The target is a bacterial VOC domain-containing protein.

Target sequence: MNVQGFHHVAIQARDIERVTAFYRDLLGFPELARHPRPDGTLRSIWVGVPGGGFLAIEASSGEPEGRPFRHEHPGLLLLAFRIARSERDSVVSELTQAGVTLEHQTKWTVYVRDPEGNRVALSHHPED

Starting nanobody (VHH) sequence: EVQLVESGGGLVQAGGSLRLSCVASGIPDLPYYMAWYRQPPGNERDWVATIRGTKTDYADSVKGRFTVSRDNAKNTLYLQMNSLEPEDTATYYCWDFKNNIWGQGTLVTVSS

Co-folded model of the target and the binder:
């Protein structure tokens, strides 16, 4: 078996345009495609991830669980994206100006949530 | 409370130009991250342009024809629309990312 890397990650969103705006406009992931349903409504939007693969943002009418993240619930913990160390200060500044709450920070990593509440990290580990 | 009010829509012939305005109220400054969307008759709302501070991004269908800009002194976001086509016919909305607030929209009709 010769796996060659991530093809894509899919997330669900009730507000597909708002979640897309977070990744496309704020994080700078270029919009690759929009996929309509047969009735013309949006099913998904794909955004490219620098370094390979894409994020598929899938429309959902479902209600989120509404629970805050808890470490004792096994499953996907976060999506982490690479940034350069030299970008750290500008990344923090832009997130703050856009009104995104910085939930945690480490020496190398900034933790936020997308508009659907998914945990997202921006990391320059191991760069000092 | 933040409120957004669009204006400047109307009937224009193909090839013409319009300038849309979005006035923000209930805040001292125009929000950092704003966008224009449009809803063609009978269709879903489409993204048109984004502004973040002074940085701008555009949908492929409007690149080179539309320009988003901000005037912070007037708490106003603008959309300059040039070389208008019948496919640009839509209700245009401005949007504030931080507060998730939409304006009520302004109708643009482009006749052939």
């Amino acid at each position: 078996m010769n796996v060659q890397g991530f093809h894509h990650v899919a997330i669900q969103a009730r507000d597909i345009e708002r979640v897309t705006a977070f990744y496309r406009d704020l994080l700078g992931f270029p919009e690759l495609a929009r996929h309509p349903r047969p009735d013309g409504t949006l099913r998904s939007i794909w955004v490219g991830v620098p370094g390979g693969g894409f994020l598929a943002i899938e429309a959902s009418s479902g209600e989120p669980e509404g629970r805050p993240f808890r470490h004792e619930h096994p499953g996907l913990l976060l999506l982490a994206f690479r940034i350069a160390r030299s970008e750290r200060d500008s990344v923090v500044s832009e997130l703050t100006q856009a009104g995104v709450t910085l939930e945690h920070q480490t020496k190398w990593t900034v933790y936020v949530r997308d508009p659907e509440g998914n945990r997202v990290a921006l990391s320059h580990h191991p760069e000092d | 409370e933040v409120q957004l009010v669009e204006s400047g829509g109307g009937l224009v012939q193909a090839g013409g130009s319009l300038r849309l305005s979005c006035v923000a109220s209930g805040i001292p400054d125009l929000p950092y991250y704003m966008a224009w969307y449009r809803q063609p008759p009978g269709n879903e709302r489409d993204w048109v342009a984004t502004i973040r501070g002074t940085k701008t991004d555009y949908a492929d269908s409007v690149k080179g024809r539309f320009t988003v800009s901000r005037d912070n002194a007037k708490n106003t976001l603008y959309l300059q629309m040039n070389s208008l086509e019948p496919e640009d016919t839509a209700t245009y909305y401005c949007w504030d990312f931080k507060n998730n607030i939409w304006g009520q929209g302004t109708l643009v009709t482009v006749s052939s």

All structures and binding effects described here were computed, and none was measured.

## Step 1: R52E

The first mutation reversed the charge of binder R52 in CDR2 (numbering is sequential along each chain). This arginine formed a salt bridge with target E94, hydrogen-bonded to the backbone of target D25, and lay against D25 and L26.

Binding-wise, the R52E variant was predicted to be severely impaired, and the starting design remained the parent, the best design so far. The variant could not be placed reliably on the target. A glutamate between two acidic target residues probably turned attraction into repulsion.

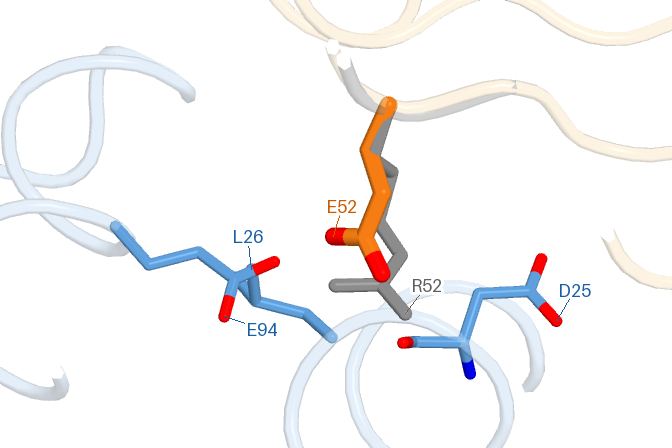
R52E laid onto the parent's pose near target D25, L26 and E94, with the old side chain gray, the new one orange and target residues blue. Each close-up shows one of several predicted models, with close polar atoms joined by dashes; the discussion ignores those that don't recur across predictions.

## Step 2: Y33N

Binder Y33 in CDR1 rested on the target's helical residues A21, D25 and A98, and hydrogen-bonded to D25 and the A21 backbone.

With asparagine there, variant Y33N behaved in the modelling as a badly compromised binder and was dropped. No dependable binding mode emerged. Asparagine can form hydrogen bonds, but it probably could not replace the ring's broad nonpolar surface.

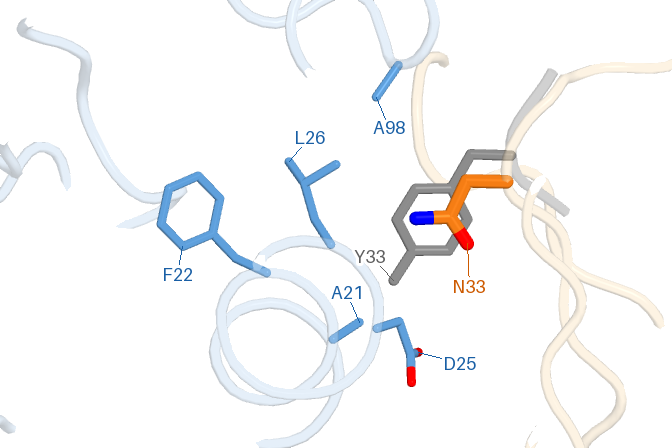
Y33N with target A21, F22, D25, L26 and A98.

## Step 3: Y33A

The same binder tyrosine became alanine, giving up both its hydroxyl and the ring that covered target A21, D25 and A98.

Under Y33A, predicted affinity went down sharply, and the parent was kept. The variant's position on the target was again uncertain. A methyl group likely left the ring's space empty, suggesting that this site needed bulk.

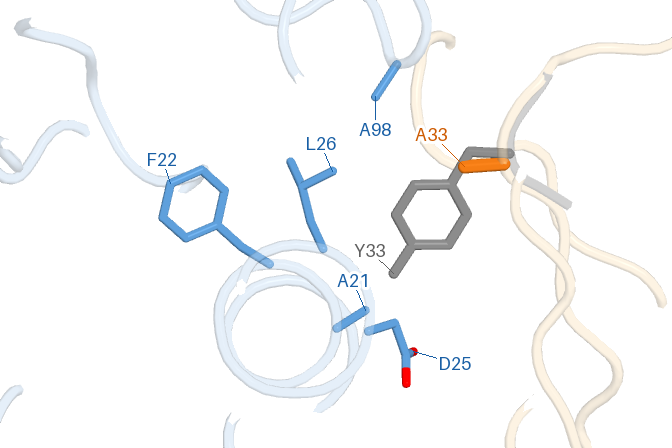
Y33A beside target A21, F22, D25, L26 and A98.

## Step 4: F97L

Binder F97 in CDR3 nestled against target R18, F22 and P115, while its backbone hydrogen-bonded to R18.

Swapped into the parent, F97L greatly impaired computed binding and was discarded. No trustworthy complex was obtained. Leucine is hydrophobic but smaller and branched, so the site may have required a flat aromatic face, which suits arginine, phenylalanine and proline neighbours.

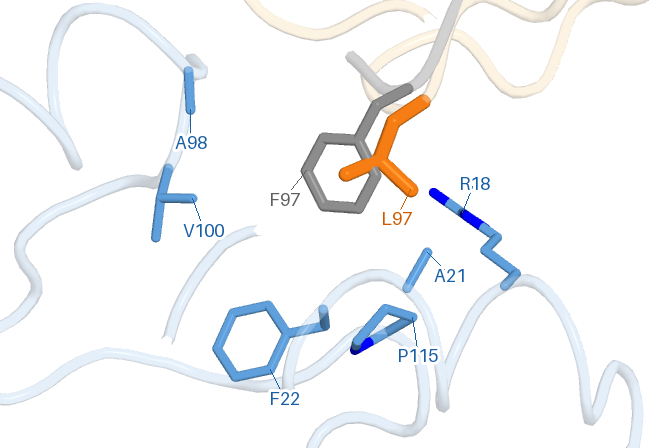
F97L among target R18, A21, F22, A98, V100 and P115.

## Step 5: K98F

Next along CDR3, binder K98, which touched only G99 in a target loop, became phenylalanine.

Compared with the parent, K98F produced far looser predicted binding and was not kept. The model found no convincing placement for it. The lysine's modest contact did little to explain this, though its flexibility or charge may have mattered.

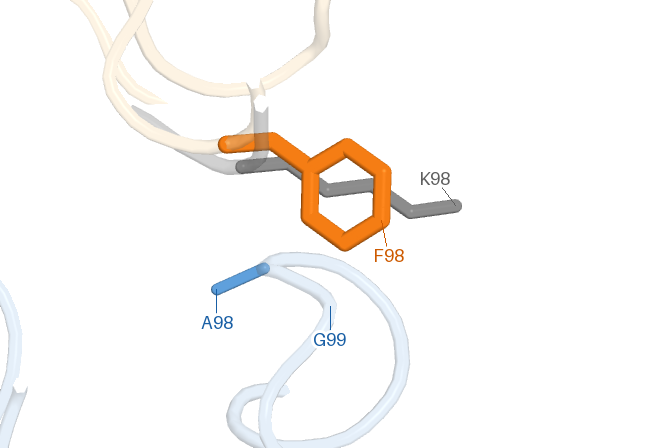
K98F next to target A98 and G99.

## Step 6: K98L

Leucine then replaced the same binder lysine beside target G99.

The K98L variant was predicted to be impaired, though less so than K98F, and the parent stood. L98 still touched target G99, and its backbone gained a hydrogen bond to target R18, so the contacts did not account for the decline. Both hydrophobic replacements suggested a preference for a flexible, charged side chain.

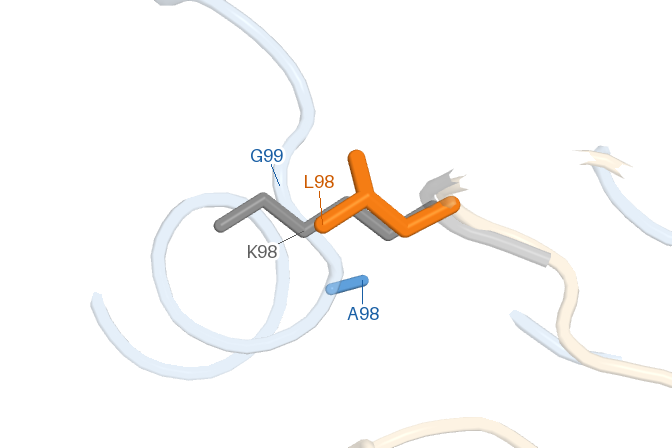
K98L next to target A98 and G99.

## Step 7: W95F

Binder W95 in CDR3 lay across R18 and A21 of a target helix. The mutation exchanged it for a smaller aromatic residue.

Variant W95F was modelled as a much weaker binder and was set aside. Its binding mode could not be resolved with confidence. Tryptophan's larger ring system may have been needed to span the arginine and alanine together.

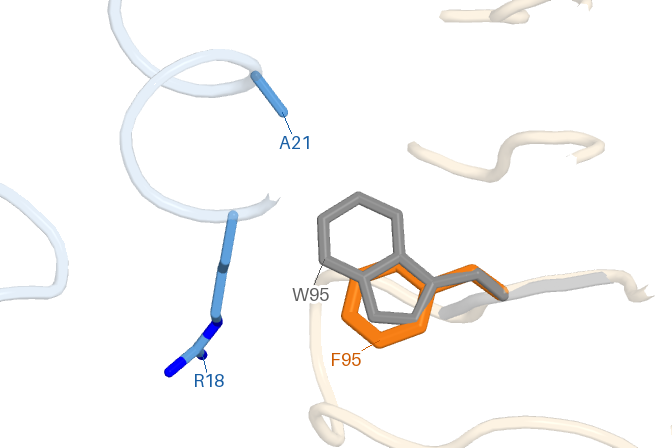
W95F laid onto the parent's pose, with target R18 and A21.

## Step 8: F97D

Aspartate took the place of binder F97, whose ring met target R18, F22 and P115.

Under F97D, computed affinity fell steeply, leaving the parent unchanged. No reliable arrangement of the two proteins was found. Although a carboxylate could in principle pair with target R18, it probably could not make up for the lost ring, and it would be costly to bury near target F22 and P115.

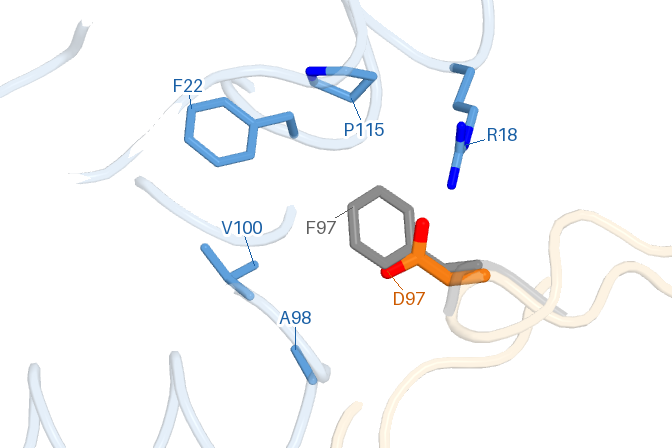
F97D laid onto the parent's pose, with target R18, F22, A98, V100 and P115.

## Step 9: K55T

Binder K55 in CDR2, which shared target E94 with binder R52 as a salt-bridge partner, was shortened to threonine.

Introduced into the parent, K55T did not appreciably alter predicted binding and was not carried forward. T55 made no lasting contact with the target, and binder F97 no longer leaned on target R18. The lysine's salt bridge appeared dispensable, perhaps because R52 already balanced the glutamate's charge.

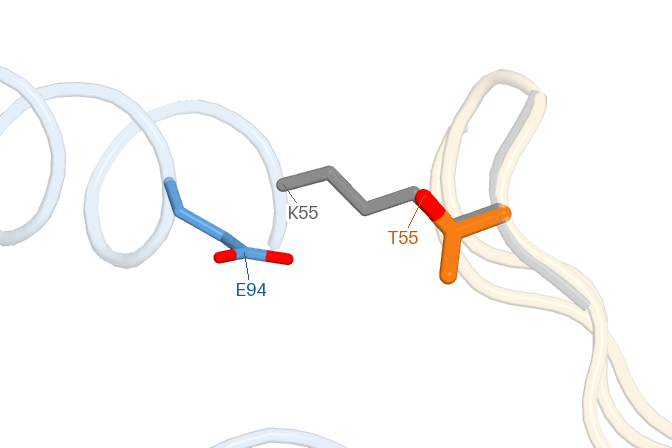
K55T with target E94.

## Step 10: R52Y

Tyrosine replaced binder R52, which had linked the backbone of target D25 to target E94 while touching L26.

Relative to the parent, R52Y gave looser modelled binding and was rejected. The ring sat against target L26 and E94, but the salt bridge and the contacts with D25 were gone. Binder Y32 also lost its hold on target E94. Bulk apparently could not substitute for arginine's charge and hydrogen bonding.

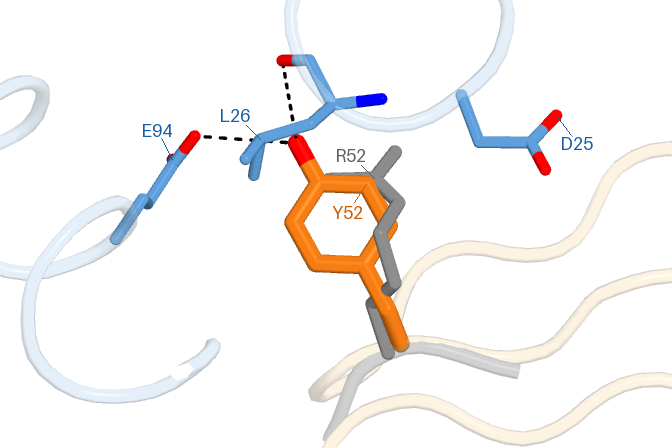
R52Y beside target D25, L26 and E94.

## Step 11: F97N

Binder F97, seated against target R18, F22 and P115, was changed to asparagine.

Binding-wise, the F97N variant was computed to be heavily impaired, and the parent was retained. It had no well-defined position on the target. Since neutral asparagine and hydrophobic leucine both fared poorly, as aspartate had, the missing aromatic ring was the likeliest common cause.

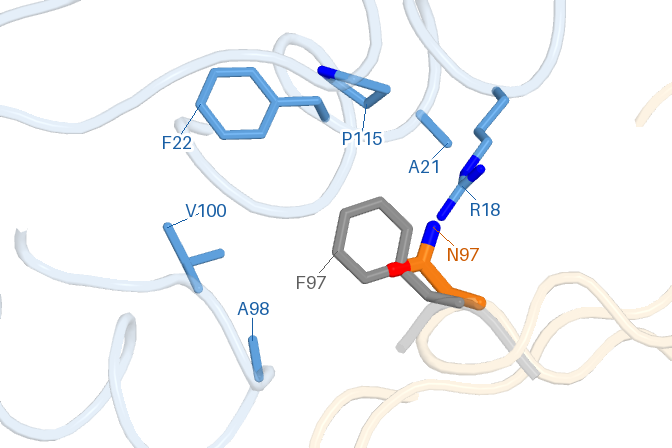
F97N among target R18, A21, F22, A98, V100 and P115.

## Step 12: Y33F

This mutation removed only the hydroxyl of binder Y33, the residue that covered target A21, D25 and A98 and hydrogen-bonded to D25 and the A21 backbone.

Variant Y33F behaved as a greatly improved binder in the predictions and became the new parent. F33 touched the same target residues without the hydrogen bonds. Taken with Y33N and Y33A, this suggested that the ring was what mattered. In these largely nonpolar surroundings, the hydroxyl may have cost more to strip of water than its hydrogen bonds repaid.

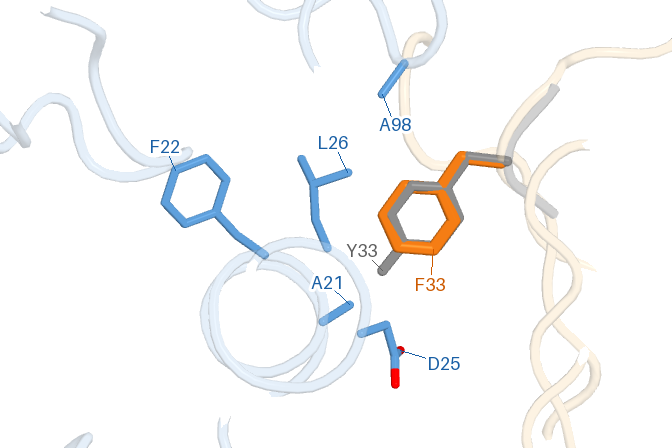
Y33F with target A21, F22, D25, L26 and A98.

## Step 13: R52K

In the Y33F parent, lysine replaced binder R52, retaining a positive charge where the arginine had engaged target D25, L26 and E94.

Under R52K, predicted affinity went down, and arginine stayed. K52 preserved the salt bridge to target E94, the hydrogen bond to the D25 backbone and the contact with L26, but no longer lay against D25. Charge alone seemed insufficient, and arginine's broad, flat guanidinium group probably fitted better.

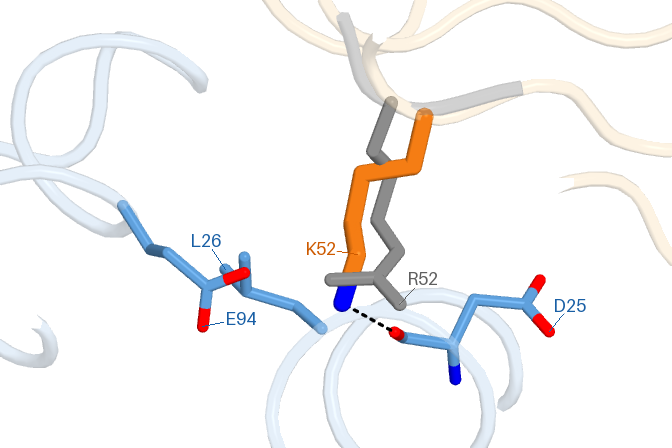
R52K beside target D25, L26 and E94.

## Step 14: N100Y

Binder N100 in CDR3, which rested against target R18, was enlarged to tyrosine.

Placed in the parent, N100Y strongly impaired modelled binding and was abandoned. Y100 still touched target R18 and reached target D15, forming a hydrogen bond with it. However, the backbone of binder K98 lost a hydrogen bond to R18 that it made in the current parent. The larger ring may have disturbed how CDR3 sat around that arginine, outweighing the added contacts.

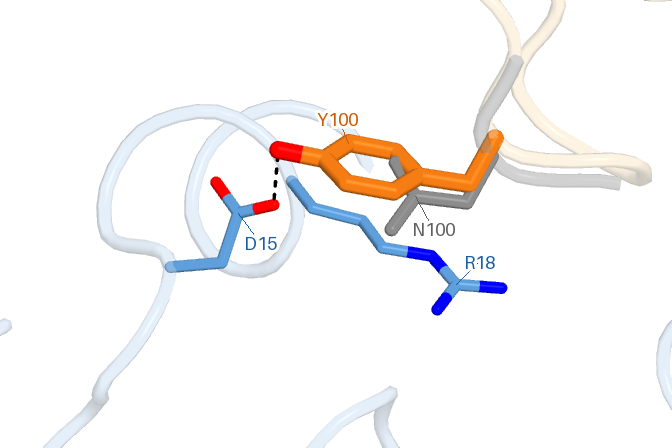
N100Y with target D15 and R18.

## Step 15: Y32F

Binder Y32 in CDR1 lay along E94, Q97 and A98 of a target helix and hydrogen-bonded to E94. The mutation removed its hydroxyl.

Compared with the parent, Y32F produced about equivalent predicted binding, so tyrosine was kept. F32 met the same target residues without the hydrogen bond. The hydroxyl apparently contributed little on balance, and the benefit of removing one at binder position 33 did not extend to its neighbour.

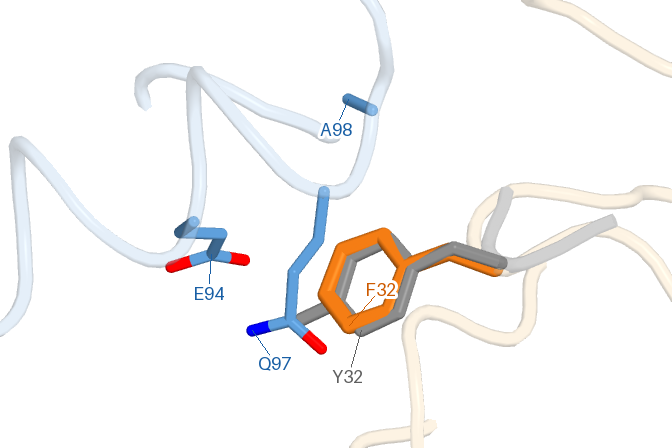
Y32F alongside target E94, Q97 and A98.

## Step 16: D57N

Binder D57 in CDR2 became asparagine. It had no persistent target contact in the parent, although in the starting design it had sat close to the similarly charged target D25.

The D57N variant was predicted to be improved and became the parent, carrying Y33F with it. N57 formed a hydrogen bond to target D25. Exchanging a carboxylate for an amide of similar size likely relieved repulsion while supplying a hydrogen-bond donor.

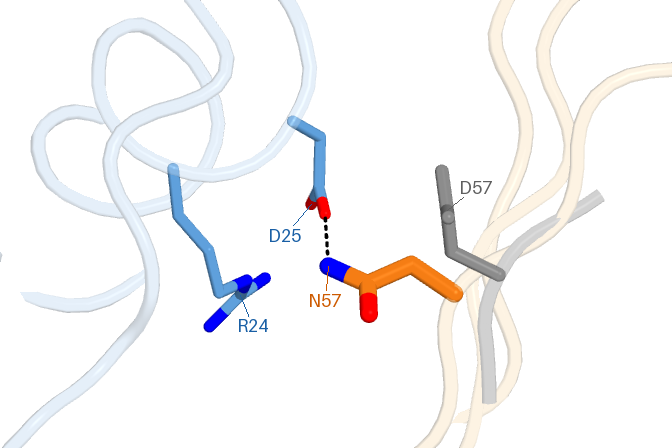
D57N near target R24 and D25.

## Step 17: F97D

Aspartate was tried again at binder position 97, now in the Y33F/D57N parent, where F97 still contacted target R18, F22 and P115.

Variant F97D was modelled as a severely compromised binder and was not adopted. Once more, no credible complex emerged. The gains in CDR1 and CDR2 apparently could not compensate for losing this CDR3 ring.

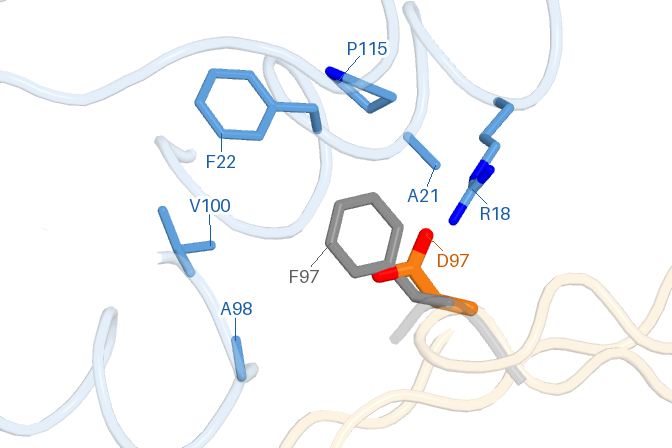
F97D among target R18, A21, F22, A98, V100 and P115.

## The best design and what the target wants

The best design was Y33F/D57N, with a confidently modelled interface and far better predicted binding than the starting nanobody.

Final sequence: EVQLVESGGGLVQAGGSLRLSCVASGIPDLPYFMAWYRQPPGNERDWVATIRGTKTNYADSVKGRFTVSRDNAKNTLYLQMNSLEPEDTATYYCWDFKNNIWGQGTLVTVSS

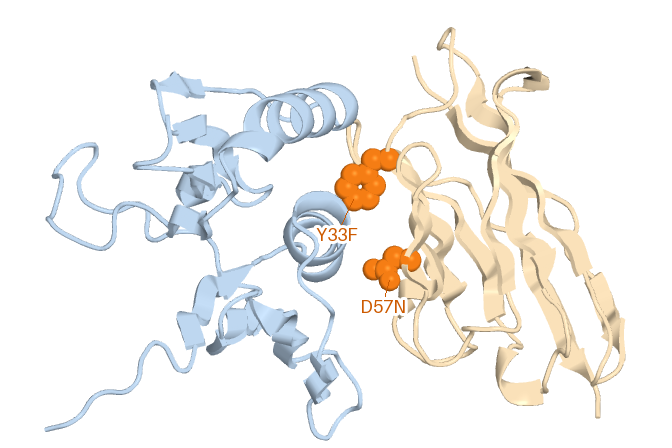
The whole final complex, with the target pale blue, the binder pale orange and the side chains that differ from the start as orange spheres.

The predictions favored aromatic side chains against the target's helices: binder F33 over target A21, D25 and A98, binder W95 across target R18 and A21, and binder F97 against target R18, F22 and P115. Every smaller replacement at positions 95 and 97 was costly, while position 33 needed its ring and did best without a hydroxyl.

Near the target's acidic D25 and E94, the predictions favored arginine at binder position 52, even over lysine, and a neutral hydrogen-bond donor at 57. The binder's K55 salt bridge and Y32 hydroxyl each appeared optional. Binder framework residues Y37, E44 and W47 touched target E17, T41 and R24, respectively, and binder T50 hydrogen-bonded to target D25, but none was tested.

The calculations argued against hydrophobic replacements for binder K98, a bulky ring in place of binder N100, shrinking the aromatic residues at binder positions 33, 95 and 97, and negative charge facing target D25 or E94.